Interviewer: This site is mostly loops, mixing aromatic rings with polar side chains and backbone groups. An antibody has to cover the rings while giving the polar groups partners to replace water. The target is the NlpC/P60 domain of probable endopeptidase p60 from Listeria grayi.

Its sequence is: SASFSALYAEAKKHLGKPYTWGARGPSTFDCSGFTSYVFNQVGLSLSGNSATQYANSTKISESQAQPGDLVFFNYGSGIAHVGIYIGGGQMIDAQDNGVSIDNIHGNGWGQYLVGFGRV

The starting antibody Fv is: VH: EVQLVESGGGLVQPGGSLRLSCAASGFTFSNYLMNWVRQAPGKGLEWVGQIYSKTSLYTTHYAESVKGRFTISRDDSKNSLYLQMNSLKTEDTAVYYCARLGTVPHEGYYWGQGTTVTVSS VL: DIVMTQTPLSLSVTPGQPASISCKSSQSLVYDYGRSPLNWVLQKPGQSPQRLIYEVSNRDSGVPDRFSGSGSGTDFTLKISRVEAEDVGVYYCMQSQLPRTFGQGTKLEIK

Predicted starting complex, target first:
């Protein structure tokens, strides 16, 4: 959609930027800092850490997930990671490899996938 | 199983150059950031630098001690990581390790066996 | 750069006795609402390094429960409740912000 197109264009500007624990952009990001920054840049309100973003989103099943939804992961002690779903089983997210595009079901991600949230 | 095998170490004079290689197997190399870590004889570990995956634009970061002299690159089609070392100094003498330090906290760290670089006149 | 300082640098322990290693960072490592990118790495004699603990207190798969990590802020501790012969080696704390930095190492020996 046009809404996702603007969101993804903003997100892609940050590809390759470093992951920094606690960072909220624009120079470096942590996971929730990235999602918050990108959403806010296109006029959408999103704040808080990954757990807060999950709690405040409308829960969406994977079969109903659309590009622009948030995707969440739990490493065992609560929600610990969030990205922006871009469709096709992929997300754009900030993690130890910087701001990158990742497969939500592969490379160590799939076993931790909790679900999706719409803002 | 994840395997990392370094090669290319040797004896080189100060001011010289050397290129290290690391052959990766047992994982999808192209999806992972990769690191070089070194250990001088009888000393501790020192992070040298890293390179992101293609989807993070292959961005590199270096320790201050090697910045401007060392260049990290990768060839995803060959599952290989490289370290080009220029303007070598005696303090660069070390065992150099290729390392995968994970993309999520739960993924283990994997290290090669190391290759020895000696910088001596 | 975040400087990681370990104490002691050398530790000689009678088998079956506890050991404790301190790691201090030059700045706070408390991020992400309480999470810290602090790791402990062991290099056994003649071997490549291996991680024992991630995010302060989480043991990697296969690491015995006699190893425990704790701490917050700038002060972190690795404890071994009962040292065994296989525990000999050099222990490093390591922080994962860029640039990644290691402590100096603590050599653990059996008395």

How should we read the variants?

Designer: All structures and binding effects here are computed and would need confirming by experiment. Each round is compared with the parent sequence, the best design so far. Numbering is sequential along each chain.

Interviewer: What happens with histidine in place of light-chain Tyr33?

Designer: Predicted affinity decreases sharply. The tyrosine, in CDR-L1, rests against target Asn49, whereas the variant has no reliable placement. That contact alone does not explain so large a loss.

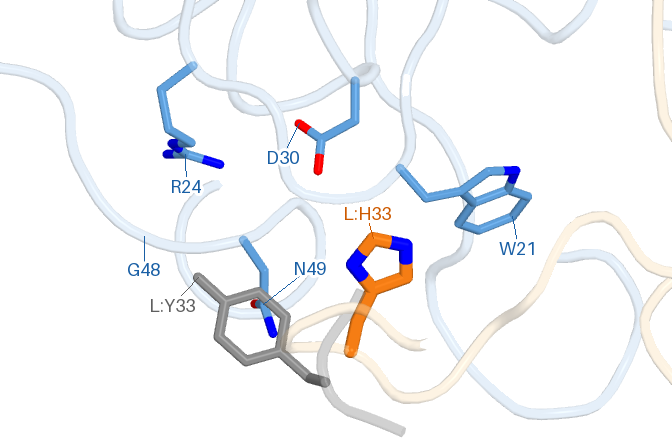
Histidine (orange) in place of light-chain Tyr33 (gray), with target Trp21, Asp30 and Asn49 (blue). In every panel, a dashed line is a polar contact in that particular model; the text goes by what most predictions agree on, which may be fewer bonds.

Interviewer: And leucine in place of heavy-chain Ser53, isoleucine in place of heavy-chain His106 and tyrosine in place of light-chain Asp32?

Designer: This is a far poorer predicted binder, with no dependable pose. In the parent, the serine hydrogen-bonds to target Asn97, the histidine meets target Tyr75 and Tyr112, and the aspartate lies near target Asp30. Losing the serine hydroxyl may matter, but no mutation is isolated.

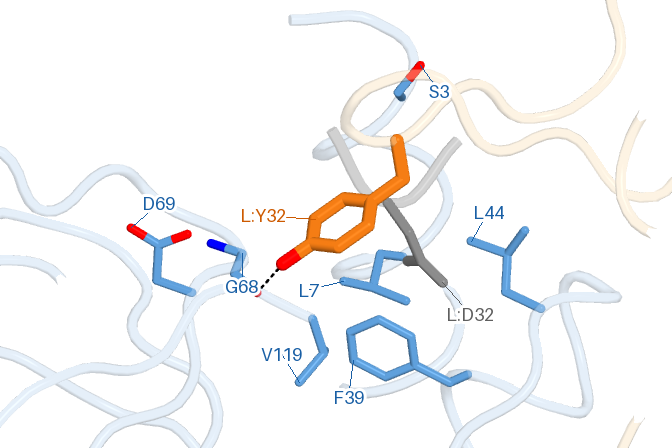
Tyrosine in place of light-chain Asp32, parent overlaid on the new pose, with target Phe39, Leu44 and Asp69.

Interviewer: What about heavy-chain glutamate in place of Leu33, alanine in place of Ser56 and phenylalanine in place of Val104?

Designer: Predicted affinity is about unchanged. Glutamate loses leucine's contact with target Asp96, and alanine gives up serine's hydrogen bonds. Phenylalanine reaches beyond target Trp109 to Tyr75, Gly108 and Tyr112, so gains and losses may cancel.

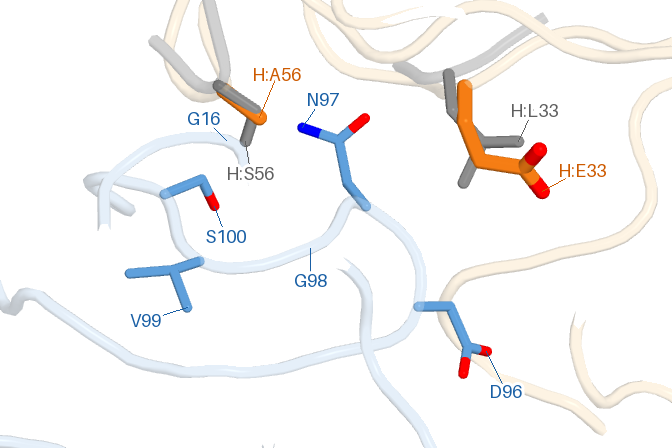
Heavy-chain alanine in place of Ser56 and glutamate in place of Leu33, with target Asp96, Asn97 and Ser100.

Interviewer: Phenylalanine in place of light-chain Gln97?

Designer: The modelled interface deteriorates severely, leaving no trustworthy pose. This CDR-L3 glutamine lies against target Trp21 and hydrogen-bonds to its backbone. Phenylalanine's side chain cannot make that bond and may be too bulky.

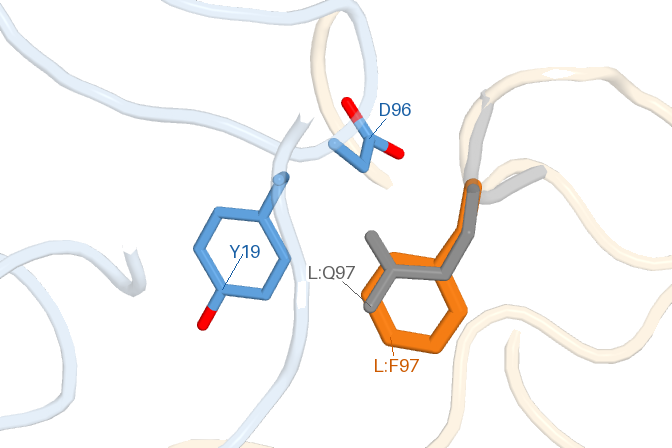
Phenylalanine in place of light-chain Gln97, parent overlaid on the new pose, with target Tyr19 and Asp96.

Interviewer: Asparagine in place of light-chain Gln97?

Designer: Predicted affinity increases slightly, and this becomes the parent sequence. The shorter amide keeps both the packing and the backbone bond with target Trp21. It may let neighbouring loops settle differently, since light-chain Arg35 gains packing against target Ala80.

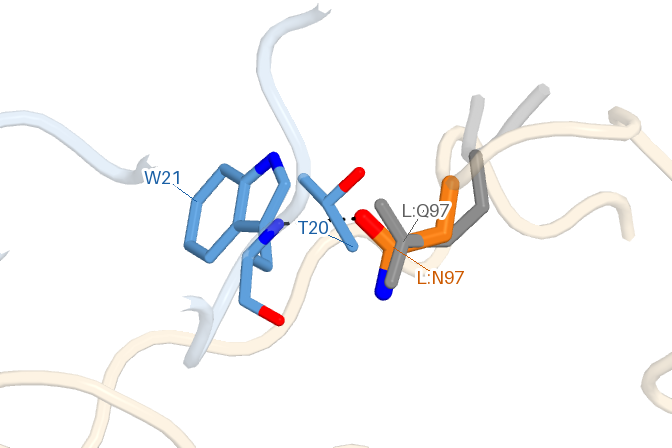
Asparagine in place of light-chain Gln97, with target Thr20 and Trp21.

Interviewer: How does threonine in place of heavy-chain Val104 fare?

Designer: It is predicted to bind about as tightly, so valine stays. These similarly shaped side chains both touch target Trp109 from CDR-H3, and the added hydroxyl finds no target partner.

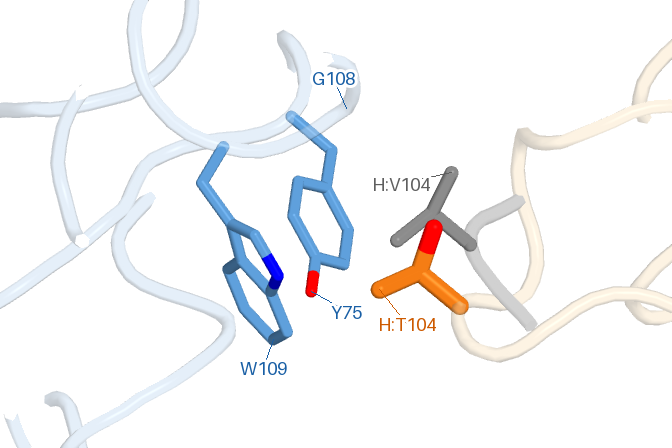
Threonine in place of heavy-chain Val104, with target Tyr75, Gly108 and Trp109.

Interviewer: And glycine in place of heavy-chain Leu57?

Designer: The variant is predicted to bind far more weakly. Leucine covers target Leu15 and Gly16, while glycine makes no lasting contact. Heavy-chain Ser56 and Thr59 also lose hydrogen bonds, suggesting that a side chain here steadies CDR-H2.

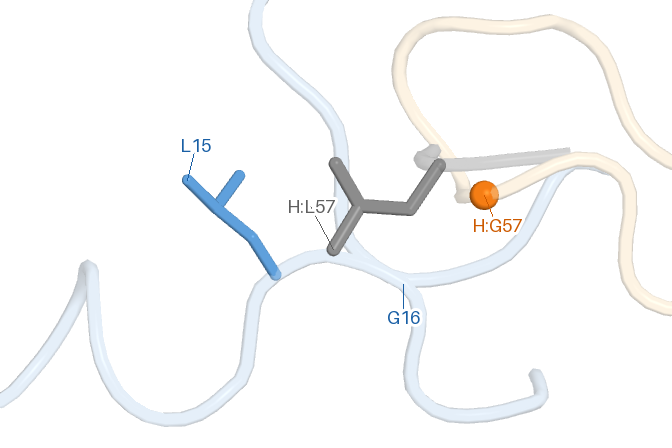
Glycine in place of heavy-chain Leu57, with target Leu15 and Gly16.

Interviewer: What of heavy-chain tyrosine in place of Gly102, threonine in place of Val104 and proline in place of His106?

Designer: The modelled interface improves, and all three carry forward. Tyrosine leans on target Asp96, which glycine only grazes. Threonine leaves target Trp109 for Tyr19, Trp21 and Asp96, hydrogen-bonding to Tyr75 and, through its backbone, to Asp96. Proline drops histidine's hydrogen bonds but sits against target Tyr75 and Tyr112. CDR-H3 appears to reseat, though no single mutation can take the credit.

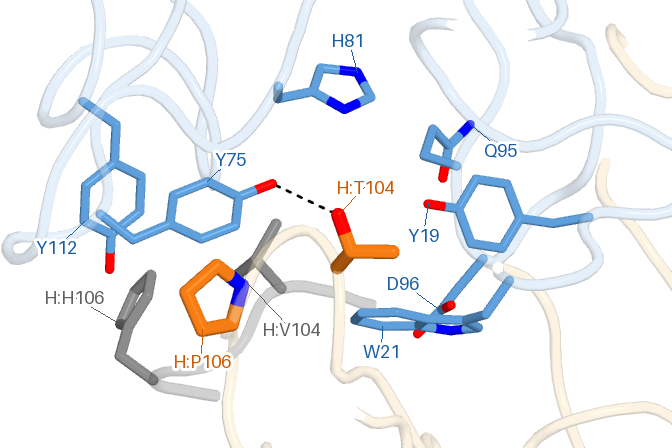
Heavy-chain threonine in place of Val104 and proline in place of His106, with target Tyr75, Asp96 and Tyr112.

Interviewer: Isoleucine in place of heavy-chain Pro106, with light-chain valine in place of Tyr33 and glutamate in place of Arg35?

Designer: Predicted affinity decreases. Isoleucine loses proline's contact with target Tyr75, and valine meets target Asp30 instead of Asn49. Glutamate only brushes target Trp21, losing arginine's packing and its bond to the target Ala80 backbone. Any of these could contribute.

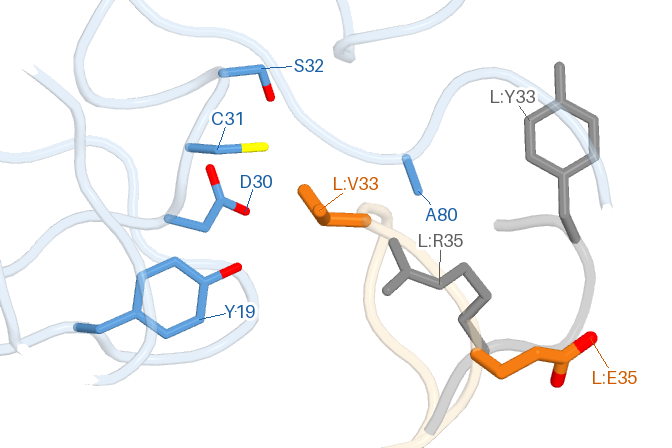
Light-chain valine in place of Tyr33 and glutamate in place of Arg35, parent overlaid on the new pose, with target Asp30 and Ala80.

Interviewer: What does aspartate in place of heavy-chain Asn31 do?

Designer: Predicted affinity holds level. The CDR-H1 asparagine hardly reaches target Asn97, whereas aspartate hydrogen-bonds to target Asn107. That bond may only repay the cost of shedding water.

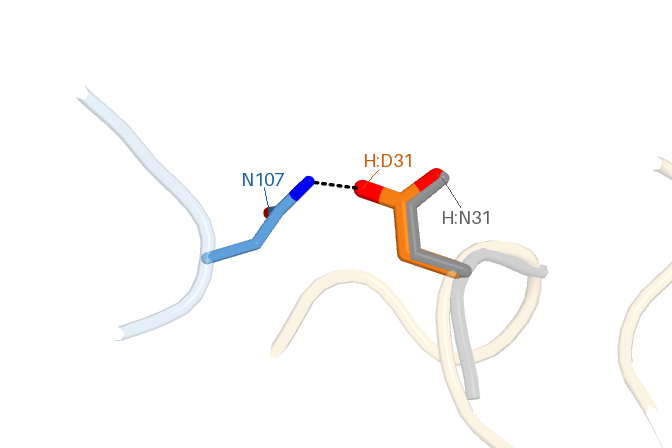
Aspartate in place of heavy-chain Asn31, with target Asn107.

Interviewer: And heavy-chain tyrosine in place of Leu101, methionine in place of Pro105 and phenylalanine in place of Pro106?

Designer: That is a much poorer predicted binder. Tyrosine, like leucine, scarcely meets the target. Methionine keeps target Trp109, and phenylalanine spreads over it while leaving target Tyr75. Heavy-chain Thr55 and Ser56 lose their bonds to target Ser100. Added bulk or lost proline rigidity may disturb the fit.

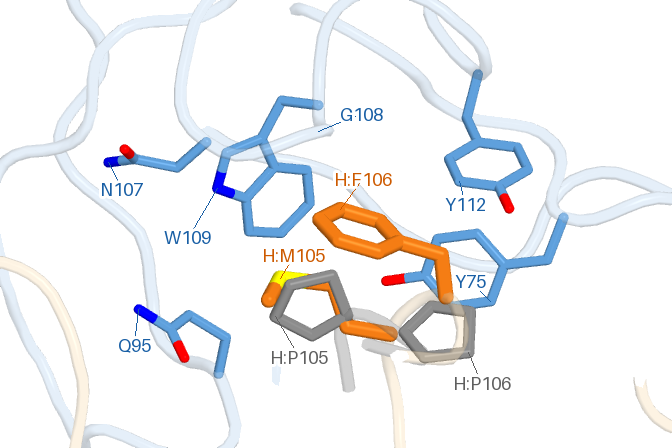
Heavy-chain methionine in place of Pro105 and phenylalanine in place of Pro106, with target Tyr75, Trp109 and Tyr112.

Interviewer: What about alanine in place of heavy-chain Ser56 on its own?

Designer: It is predicted to bind more tightly and becomes the parent sequence. Serine's hydrogen bonds to target Asn97, Val99 and Ser100 give way to packing against Asn97 and Ser100, while heavy-chain Thr55 settles against target Ile101. A methyl group may fit here without the cost of burying a hydroxyl. The accompanying mutations or the different parent may mask this in round three.

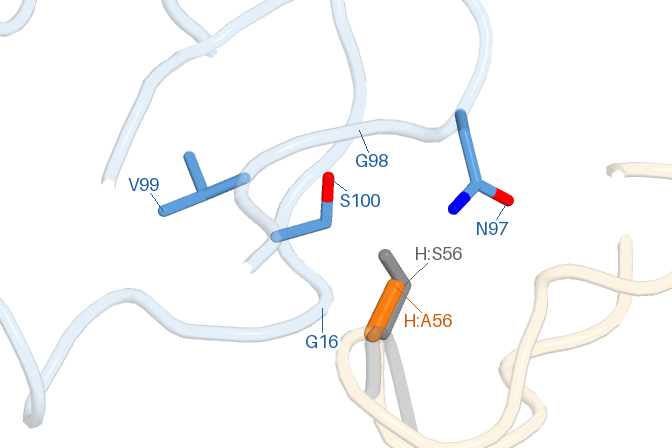
Alanine in place of heavy-chain Ser56, with target Asn97, Val99 and Ser100.

Interviewer: Lysine in place of light-chain Ser36?

Designer: The modelled interface is about as good as before. Both side chains only skim target Trp21, so the added charge seems to contribute little.

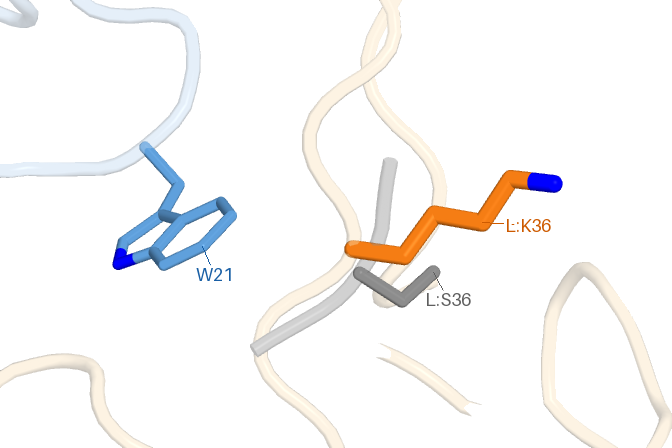
Lysine in place of light-chain Ser36, with target Trp21.

Interviewer: Glutamine in place of heavy-chain Tyr32, plus light-chain histidine in place of Asp32 and glutamine in place of Tyr33?

Designer: Predicted affinity hardly moves. The heavy-chain position stays peripheral. Histidine touches target Trp21 and Asn49, removing both a salt bridge to target Arg24 and a likely repulsion from target Asp30. The light-chain glutamine keeps tyrosine's contact with target Asn49, so a ring is not always required there.

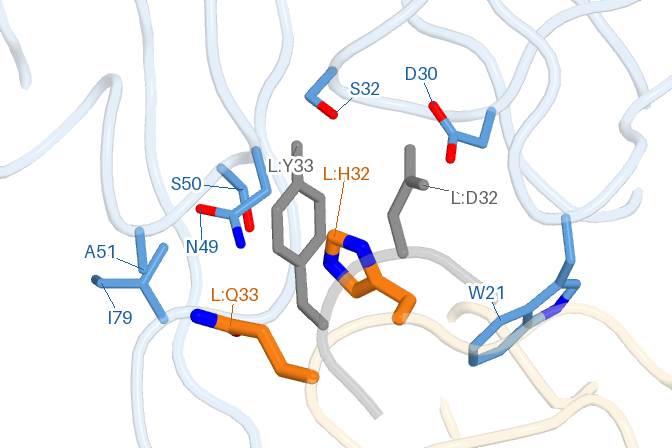
Light-chain histidine in place of Asp32 and glutamine in place of Tyr33, with target Trp21, Asp30 and Asn49.

Interviewer: How about serine in place of heavy-chain Thr103?

Designer: It is a comparable predicted binder. Either residue bonds to target Asp96 through its own backbone, which probably makes threonine's methyl dispensable.

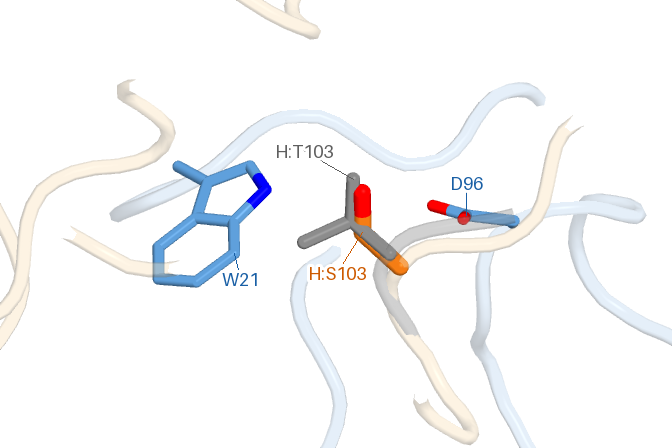
Serine in place of heavy-chain Thr103, with target Trp21 and Asp96.

Interviewer: Heavy-chain tyrosine in place of Leu33 and valine in place of Thr104, with glutamine in place of light-chain Asn97?

Designer: There is little change in predicted affinity. Tyrosine keeps leucine's contacts with target Asp96 and Asn97, and glutamine holds target Trp21 as asparagine does. Valine retains the backbone bonds to target Asp96, suggesting that loop placement matters more than threonine's hydroxyl.

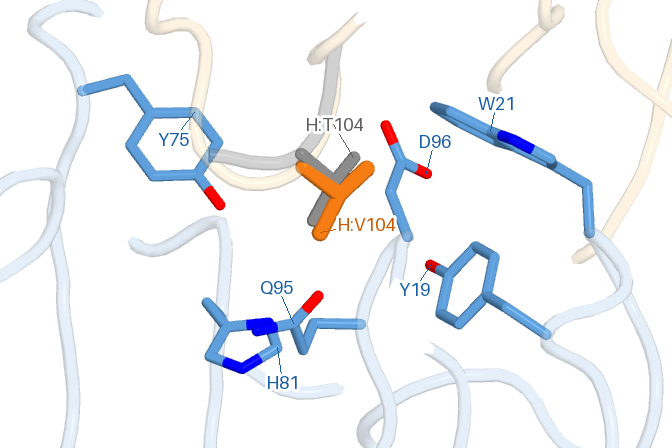
Valine in place of heavy-chain Thr104, with target Tyr19, Trp21, Gln95 and Asp96.

Interviewer: Glutamine in place of heavy-chain Leu57, with light-chain asparagine in place of Tyr33 and tyrosine in place of Glu55?

Designer: Predicted binding stays similar, and the parent sequence stands. Glutamine covers target Leu15 as leucine does and also meets Gly16. Asparagine largely withdraws from target Asn49, while the new tyrosine keeps target Trp21 and adds Tyr75, possibly compensating.

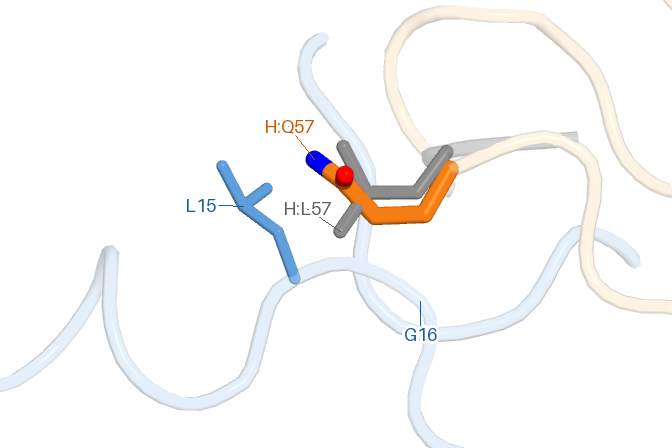
Glutamine in place of heavy-chain Leu57, with target Leu15 and Gly16.

Interviewer: Which design ranks highest overall?

Designer: The one from round twelve, a far better predicted binder than the start, with a confidently modelled interface. Its heavy chain has alanine in place of Ser56, tyrosine in place of Gly102, threonine in place of Val104 and proline in place of His106. Its light chain has asparagine in place of Gln97.

Its sequence is: VH: EVQLVESGGGLVQPGGSLRLSCAASGFTFSNYLMNWVRQAPGKGLEWVGQIYSKTALYTTHYAESVKGRFTISRDDSKNSLYLQMNSLKTEDTAVYYCARLYTTPPEGYYWGQGTTVTVSS VL: DIVMTQTPLSLSVTPGQPASISCKSSQSLVYDYGRSPLNWVLQKPGQSPQRLIYEVSNRDSGVPDRFSGSGSGTDFTLKISRVEAEDVGVYYCMQSNLPRTFGQGTKLEIK

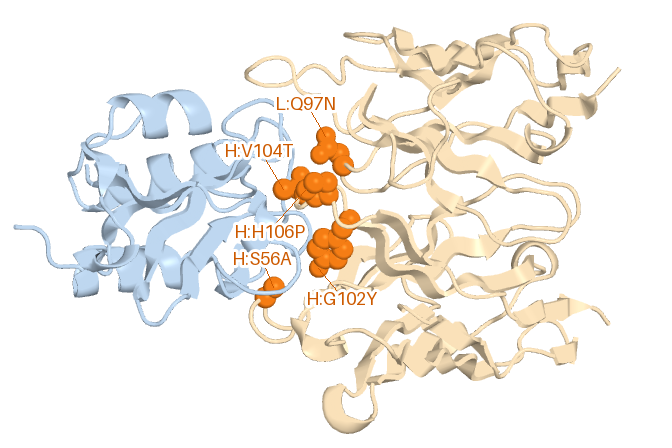
The whole complex, target pale blue and binder pale orange, with side chains that differ from the start as orange spheres.

Interviewer: So what does this target want from a binder?

Designer: Around target Trp21, the predictions favor light-chain packing from Tyr31, Arg35 and Pro37, plus an amide at light-chain position 97 to bond to the target backbone, with asparagine slightly ahead.

Along target Asn97 to Ile101, they favor small heavy-chain residues, with Ser53 hydrogen-bonding and Ala56 packing. Heavy-chain position 57 appears to need a side chain that reaches target Leu15, as leucine and glutamine do.

In CDR-H3, they favor heavy-chain Tyr102, Thr104 and Pro106 as a set, with the loop backbone bonded to target Asp96 and its prolines against target Tyr75, Trp109 and Tyr112. Valine also appears acceptable at heavy-chain position 104.

They disfavor glycine at heavy-chain position 57, phenylalanine at light-chain position 97 and histidine at light-chain position 33. Less certainly, because these mutations come in groups, they argue against enlarging heavy-chain Ser53, reversing the charge of light-chain Arg35 or replacing the CDR-H3 prolines with bulky residues.